Mutations in a nanobody against a TetR-like C-terminal domain

The target is the tetracyclin repressor-like C-terminal domain-containing protein from Paenibacillus soyae, and the binder is a nanobody.

Target sequence: MPQIESSMPRFHQPLQLARNTAVEADDGYLALREDAVAAHGRFAALIQSILDKGVDNGELQPDMGTEAVASFIVSSIEGGVMSSRLTQDNKHVEFVIQHIGLVLSAYKIRD
Starting nanobody: EVQLVESGGGVVQPGGSLRLSCVASRISISLNVMAWYRQTPGNQRDWLATIFGGSLTLYADSVKGRFTVSRDNAKNTVYLQMNSLRPEDTALYYCRDNTNDYWGQGTLVTVSS

A model of the two together, with the target as the first chain:
């Protein structure tokens, strides 16, 4: 029985193949999704706690919206890592790191 | 005025370890995105590792498991612990503050038998 990844449909794969694969992977997909949601949530909370501490310490602007900025940082790191692994080129992680630095610079309290 | 100063480079045998330090002056780096790069002659600087806050670290695949980045905010310092060193790790190692876009001068690491 093909695994969902080994028989994963291309963008225009026939509907019959995709449906058979989806049915057999449904329970496995749900478990993987729940684990991924939990891991994402822990990562986002970690980033937000770093930013919240920066606000509490007077280093970051109190109205920056730490939840939103944390979400941006997490999404950017995940996307940069994925792109770097797909292309086998670390430049995508480097682009993300640079722009995270720029975003933080915009919210730092001067002096 | 603002300076990042790397130190701790030297000559080491394959399989050995070194700890690099990057001390910042005239800026606080406590919330900055800090990174380590290395460069061999004739090549661009290669990203190795990044640290944000006390606990978020990212590594290039080539050094993951062998290198560890850390920081000590009381000393305004970032570290790179390098273990299981190989001849291909021979390079000039740079610290970078990605938040303020400053570079250090580099410290040389030579891994040879």
């Amino acid at each position: 029985m093909p695994q969902i990844e080994s028989s994963m449909p291309r963008f225009h794969q026939p509907l019959q193949l995709a449906r058979n694969t989806a049915v057999e992977a449904d329970d496995g997909y749900l478990a993987l999704r729940e684990d991924a949601v939990a891991a994402h949530g822990r990562f986002a909370a970690l980033i937000q706690s770093i930013l919240d501490k920066g606000v509490d310490n007077g280093e970051l602007q109190p109205d920056m919206g730490t939840e939103a900025v944390a979400s941006f940082i997490v999404s950017s790191i995940e996307g940069g890592v994925m792109s770097s692994r797909l292309t086998q080129d670390n430049k995508h992680v480097e682009f993300v790191i640079q722009h995270i630095g720029l975003v933080l610079s915009a919210y730092k309290i001067r002096d | 005025e603002v300076q990042l100063v790397e130190s701790g480079g030297g000559v080491v045998q394959p399989g050995g370890s070194l700890r690099l330090s990057c001390v910042a002056s005239r800026i606080s780096i406590s919330l900055n995105v800090m990174a380590w790069y290395r460069q061999t002659p004739g090549n661009q600087r290669d990203w190795l590792a990044t640290i944000f806050g006390g606990s978020l670290t990212l590594y290039a695949d080539s050094v993951k498991g062998r290198f560890t980045v850390s920081r000590d905010n009381a000393k305004n310092t970032v570290y790179l612990q390098m273990n299981s060193l190989r001849p291909e790790d021979t390079a000039l190692y740079y610290c970078r503050d990605n938040t303020n876009d400053y570079w250090g001068q580099g410290t040389l690491v030579t891994v040879s038998s």

Every structure and every outcome below is a computed prediction; none comes from a binding experiment.

Trial 1. The mutations are F52Y + L58K, both in CDR2 of the starting design. F52 packs against the target's I47, I50 and L104, and L58 against its I97. The double variant's engagement with the target likely fades, and by a large margin, so the starting design stays in place. The model gives no trustworthy placement for either new side chain. A likely factor is polarity: lysine brings a charge, and tyrosine a hydroxyl, to nonpolar surroundings.

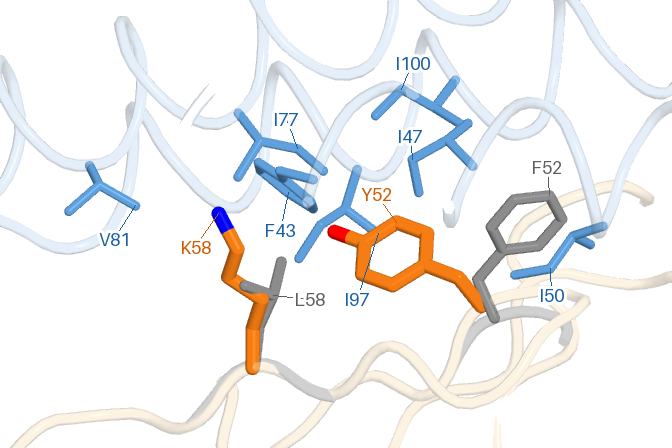
Close-up of F52Y + L58K laid onto the earlier design's pose, with old side chains gray, new ones orange and target residues, including I47, I50 and I97, blue. Here and below, any dashes link polar atoms that lie close in one sampled model; the description keeps to bonds found in a majority of the models.

Trial 2. L58Y changes position 58 alone, where the leucine packs on the target's helical I97. It is L58Y whose predicted consequences for binding are reported here: binding worsens greatly, and the mutation is dropped. With no reliable pose, there are no new contacts to read. Tyrosine is bulkier than leucine and carries a polar hydroxyl, and either property may be unwelcome here.

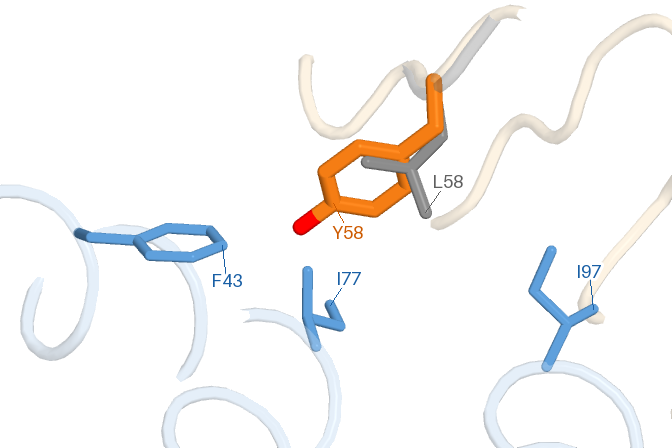
Close-up of L58Y laid onto the earlier design's pose, with the target's F43, I77 and I97.

Trial 3. S30N + T99D pairs a CDR1 mutation with one in CDR3. S30 hydrogen-bonds to the target's loop residue E59, while T99 packs on G101 and S105. Scoring S30N + T99D suggests much poorer binding to the target, and the best design so far is unchanged. The variant's interface cannot be modelled with confidence. Aspartate's negative charge may suit position 99 badly, but the pair leaves the blame unassigned.

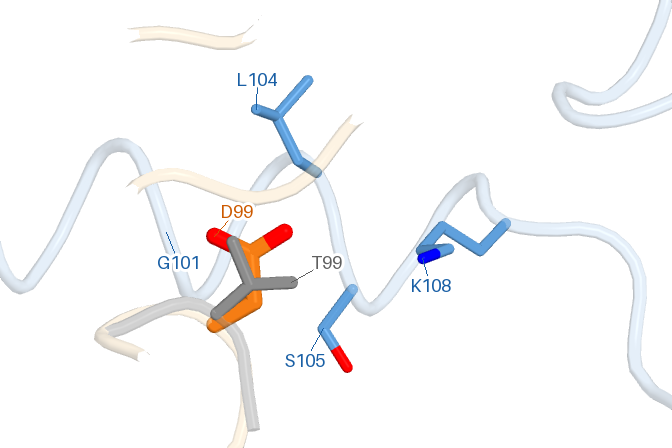
Close-up of T99D laid onto the earlier design's pose, with the target's G101, L104, S105 and K108.

Trial 4. S30R + V33N places both mutations in CDR1. S30 has its hydrogen bond to E59 of the target, and V33 packs on the target's I100 and G101. Next to the best design so far, the double variant is predicted to bind the target far worse, and neither mutation is kept. Again no dependable contacts emerge. Asparagine is polar where valine was nonpolar, which may cost packing against I100; the role of S30R cannot be separated.

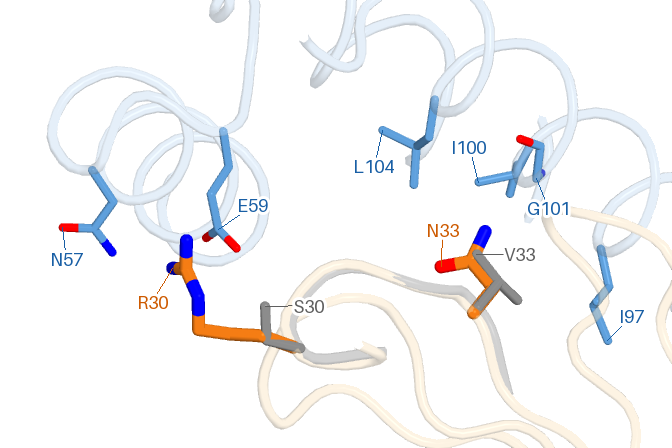
Close-up of S30R + V33N laid onto the earlier design's pose, with target residues including E59, I100 and G101.

Trial 5. F52R + L58M returns to CDR2. The phenylalanine sits against the target's I47, I50 and L104, and the leucine against I97. The variant's engagement with the target likely fades sharply, so F52 and L58 remain. The prediction does not resolve where the new side chains go. Arginine's charge among nonpolar target residues is the more obvious liability, though methionine's share is unknown.

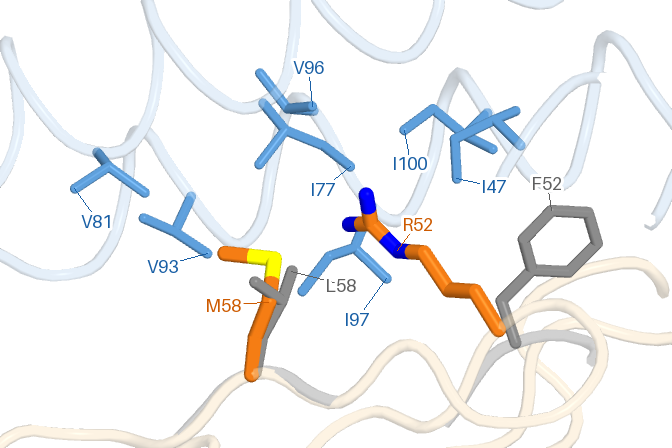
Close-up of F52R + L58M laid onto the earlier design's pose, with target residues including I47, I97 and I100.

Trial 6. L31K + T50A combines CDR1 and CDR2. L31 packs on the target's E59 and L60, and T50 on its I97. It is L31K + T50A whose consequences are modelled here: binding worsens greatly, and the best design so far stands. The new contacts are too uncertain to interpret. Alanine is smaller than threonine and may cover I97 less well. Lysine's charge is opposite to that of E59, so simple electrostatics does not explain the loss.

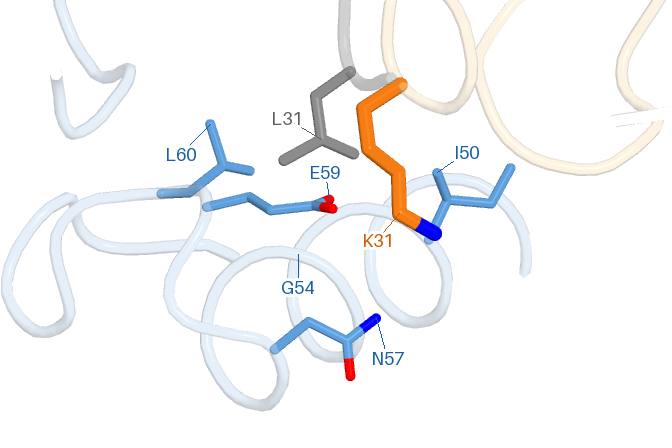
Close-up of L31K, with the target's I50, G54, N57, E59 and L60.

Trial 7. N98H is a single mutation in CDR3, where the asparagine packs on the target's I97. Scoring N98H suggests far better binding to the target, and the variant becomes the best design so far. H98 keeps the packing on I97 and adds Q98, its neighbor on the target's helix. Histidine's larger aromatic ring probably offers more surface to both residues.

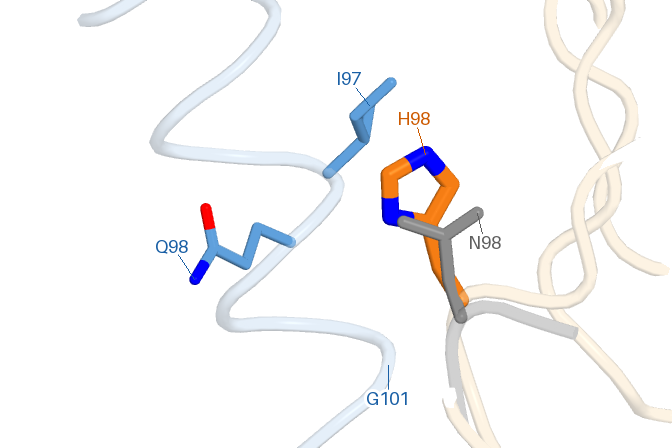
Close-up of N98H, with the target's I97, Q98 and G101.

Trial 8. S55V lies in CDR2, at a serine that makes only light contact with the target's E5, L46 and I50. Next to the best design so far, the variant is expected to bind the target about equally well, and S55 is retained. The pose shifts: V55 packs on L46, and its backbone hydrogen-bonds to S7 of the target. The binder's L56 gains packing on I77, and its K64 moves away from the like-charged R10 of the target. Why these apparent gains bring no overall benefit is not clear from the contacts.

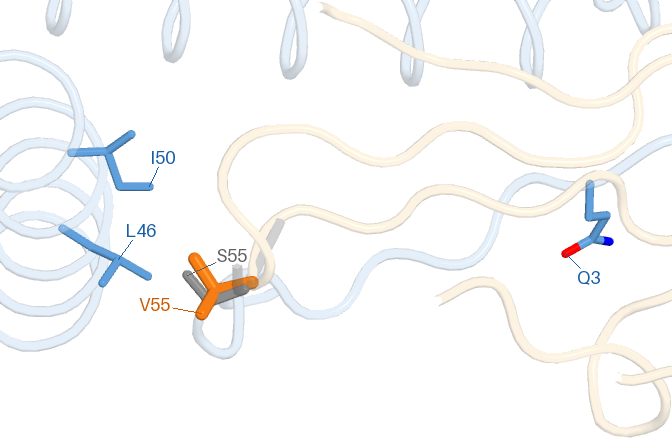
Close-up of S55V, with the target's Q3, L46 and I50.

Trial 9. S30L + S55V joins a CDR1 mutation to the CDR2 mutation of the previous trial. S30 hydrogen-bonds to the target's E59, and S55 touches E5, L46 and I50 only lightly. The double variant's engagement with the target likely fades, again by a large margin, and both serines stay. No firm pose supports a contact-by-contact reading. Leucine's side chain cannot replace the serine's hydrogen bond, and S55V alone was roughly neutral, so suspicion falls on S30L or on the combination.

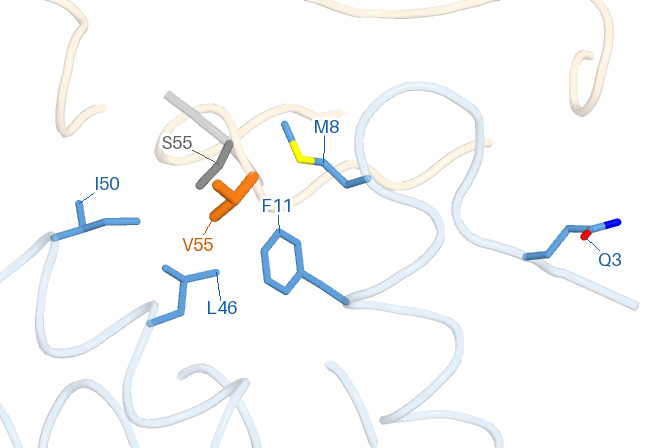
Close-up of S55V in the S30L + S55V variant, with the target's Q3, M8, F11, L46 and I50.

Trial 10. L56H + Y59F alters two CDR2 positions. L56 packs on the target's F43 and I47, while Y59 grazes P9 and R10. It is L56H + Y59F whose predicted consequences are reported here: binding worsens, and the mutations are not carried forward. H56 keeps F43 but loses I47, and F59 only skims M1, P2 and Q3. Nearby, the binder's F52 trades I50 and L104 for I77 and I100, K64 moves away from the target's R10, and T99 gains a backbone hydrogen bond to S105. Histidine's polarity may weaken packing at position 56, but Y59F is not tested separately.

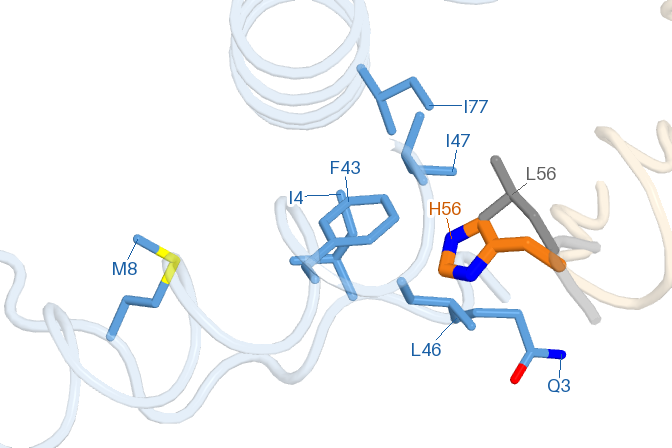
Close-up of L56H, with target residues including F43, L46, I47 and I77.

Trial 11. L31I + F52Y changes CDR1 and CDR2. L31 now packs on the target's G54, E59 and L60, and F52 on I47, I50 and L104. Scoring L31I + F52Y suggests much poorer binding to the target, so the best design so far keeps both original residues. The modelled interface is not dependable. Tyrosine's hydroxyl is again a plausible problem in a nonpolar setting, while the effect of L31I remains hidden.

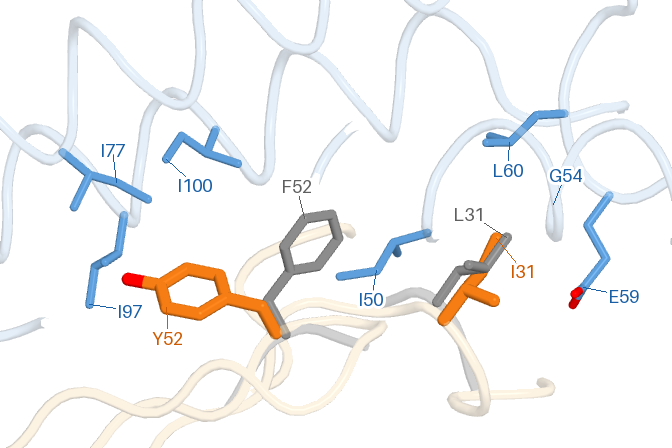
Close-up of L31I + F52Y laid onto the earlier design's pose, with target residues including I50, E59, L60 and I100.

Trial 12. L58I + H98R touches CDR2 and CDR3. L58 packs on the target's I97, and H98 on I97 and Q98. Next to the best design so far, the double variant is predicted to bind the target far worse, and L58 and H98 are kept. The model cannot settle the interface. Arginine gives up histidine's aromatic ring for a flexible charged chain, which may suit I97 less, but L58I could also contribute.

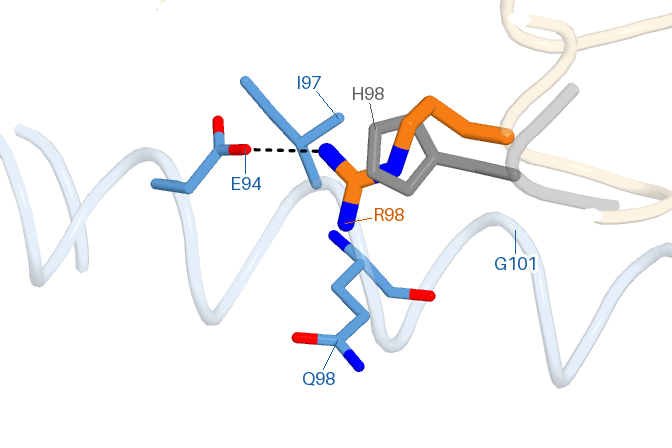
Close-up of H98R, with the target's E94, I97, Q98 and G101.

Trial 13. L31W + L58W puts tryptophan into CDR1 and CDR2. L31 packs on the target's G54, E59 and L60, and L58 on its I97. The variant's engagement with the target likely fades strongly, and the pair is rejected. W31 packs on I50, K53, G54 and E59 and also hydrogen-bonds to E59, whereas W58 swaps I97 for I77. K64 of the binder is no longer close to the target's R10. The bulk of W58 may displace a useful contact with I97, though the contacts do not account for so large a drop.

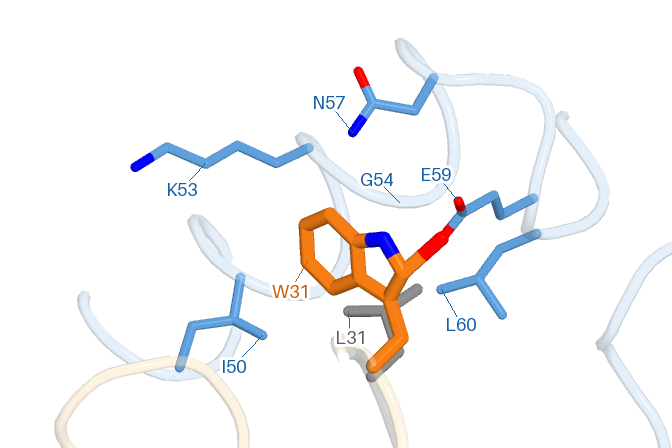
Close-up of L31W, with the target's I50, K53, G54, N57, E59 and L60.

Trial 14. L31F + L56F introduces two phenylalanines. L31 packs on the target's G54, E59 and L60, and L56 on F43 and I47. It is L31F + L56F whose consequences are computed here: binding holds at about the same level, and the best design so far is retained. F31 packs on K53, G54, N57 and E59, and F56 on I4, F43, I47 and I77. The binder's S30 loses its hydrogen bond to E59, and K64 moves away from R10. Extra aromatic packing may be offset by that lost hydrogen bond.

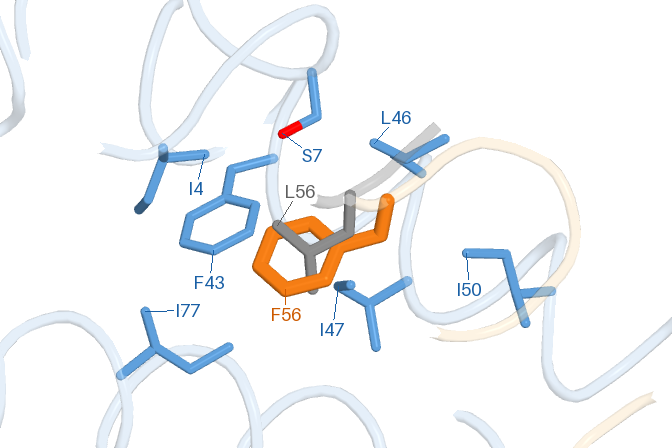
Close-up of L56F, with target residues including I4, F43, I47 and I77.

Trial 15. L31W + T99V spans CDR1 and CDR3. L31 packs on the target's G54, E59 and L60, and T99 on L104 and S105. Scoring L31W + T99V suggests better binding to the target, and both mutations join N98H in the best design so far. W31 keeps its predecessor's contacts, adds L104 and K108, and hydrogen-bonds to E59. V99 adds K108 and a backbone hydrogen bond to S105. The binder's N100 gains a hydrogen bond to K108 as N32 loses one, and V33 gives up I100 and G101. The large aromatic ring at 31 and the nonpolar valine at 99 may both help; their shares are not separable.

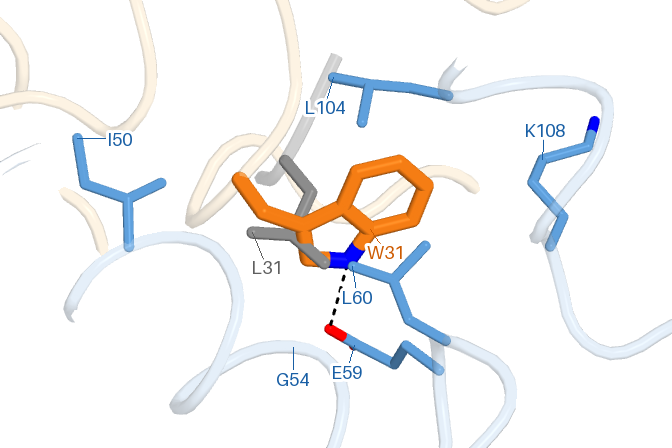
Close-up of L31W, with the target's I50, G54, E59, L60, L104 and K108.

Trial 16. F52H + S55D falls in CDR2. F52 packs on the target's I47, I50, I73 and L104, and S55 lightly touches M8, L46 and I50. Next to the best design so far, the variant is expected to bind the target far worse, and neither mutation survives. Its contacts cannot be assigned reliably. A polar histidine and a charged aspartate both face largely nonpolar target residues, a probable mismatch.

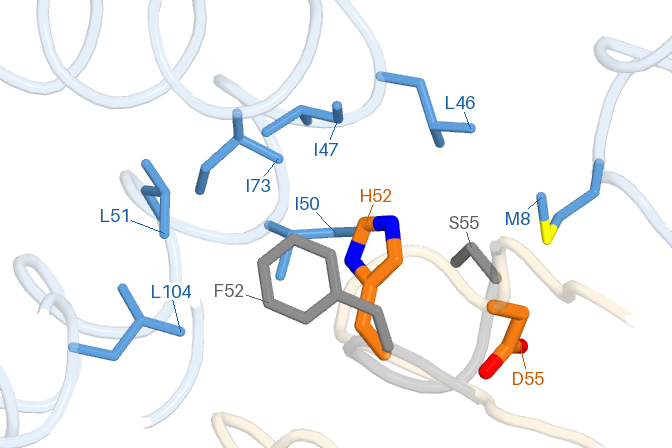
Close-up of F52H + S55D laid onto the earlier design's pose, with target residues including L46, I47, I50, I73 and L104.

Trial 17. S30L + F52I again pairs CDR1 with CDR2. S30 now only brushes the target's I50, N57 and E59, while F52 packs on I47, I50, I73 and L104. The variant's engagement with the target likely intensifies, and both mutations are carried forward. L30 packs on I50 and K53, and I52 makes only light contact with I47, I77 and I100. The binder's L56 and L58 both gain packing on I77, while W31 loses G54. Nonpolar L30 probably suits I50, and the smaller I52 may let its neighbors pack closer, but the pair shares the credit.

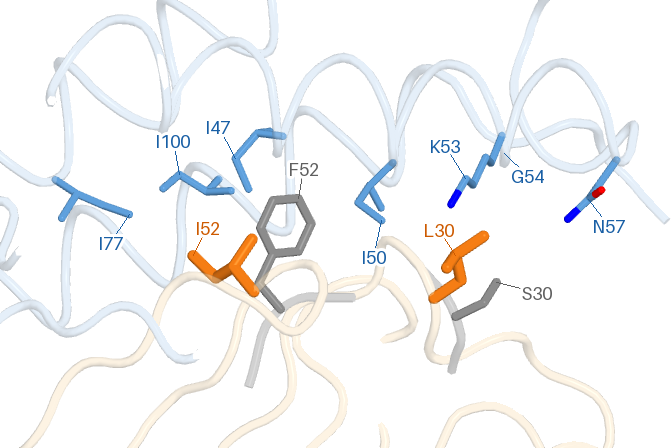
Close-up of S30L + F52I, with target residues including I47, I50, K53, I77 and I100.

Trial 18. L58E is a single CDR2 mutation. L58 now packs on the target's I4, I77 and I97. It is L58E whose predicted consequences for binding are reported here: binding worsens, and L58 stays. E58 packs on I77 and V81 but loses I4 and I97, while the binder's I52 gains packing on I77. A negative charge is probably poorly matched to this nonpolar patch.

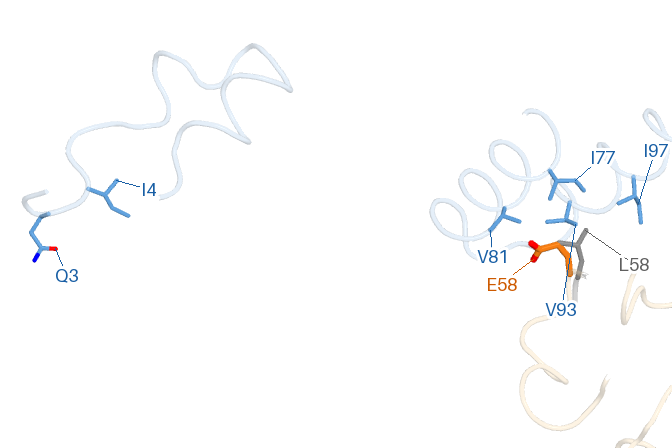
Close-up of L58E, with target residues including I4, I77, V81 and I97.

The overall best is the variant from trial 17, carrying S30L, L31W, F52I, N98H and T99V. It is predicted to bind far better than the starting nanobody.

Final nanobody: EVQLVESGGGVVQPGGSLRLSCVASRISILWNVMAWYRQTPGNQRDWLATIIGGSLTLYADSVKGRFTVSRDNAKNTVYLQMNSLRPEDTALYYCRDHVNDYWGQGTLVTVSS

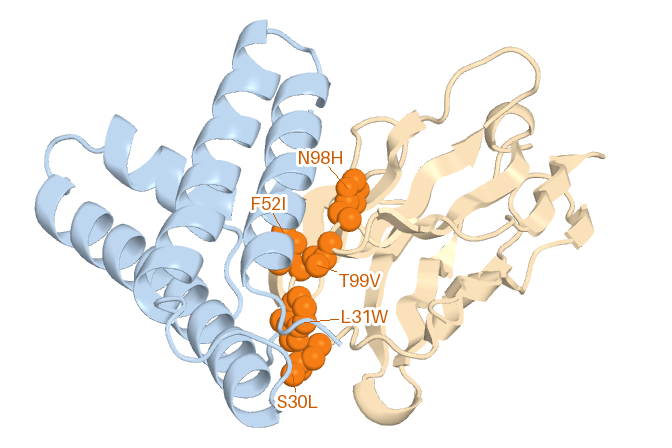
The whole final complex, with the target pale blue, the binder pale orange and the side chains that differ from the start shown as orange spheres.

What this target wants from a binder, as far as the predictions go, is a nonpolar core with a few well-placed polar contacts at its edges. The firmest lessons come from single mutations. At position 98, the predictions favor histidine over asparagine, packed on the target's I97; arginine appeared only in a losing pair. At position 58 they favor leucine, which meets I4, I77 and I97. Tyrosine and glutamate each lose there on their own, and lysine, methionine, isoleucine and tryptophan appear only in losing pairs.

Other preferences are less certain because mutations came together. Position 31 appears to suit tryptophan, which reaches E59, L60, L104 and K108, yet the same residue also features in a losing pair. Valine at 99 accompanies a gain, whereas aspartate there accompanies a loss. Position 30 depends on context: leucine loses alongside S55V but wins alongside F52I, once tryptophan occupies position 31. At position 52, isoleucine belongs to a winning pair, while tyrosine, arginine and histidine appear only in losing ones. Position 56 seems to want a nonpolar side chain, leucine or perhaps phenylalanine, against I47 and I77.

The unchanged framework also matters in the final model. W47 packs on P2, N90, V93, E94 and I97, while D61 and K64 hydrogen-bond to the target's M1 backbone and Q3. T57 and Y59 pair backbone to backbone with E5 and Q3. At the other edge, N100 hydrogen-bonds to K108. The predictions therefore favor keeping these polar contacts at the rim, and avoiding charged or strongly polar side chains at positions 52 and 58, where the target is mostly nonpolar.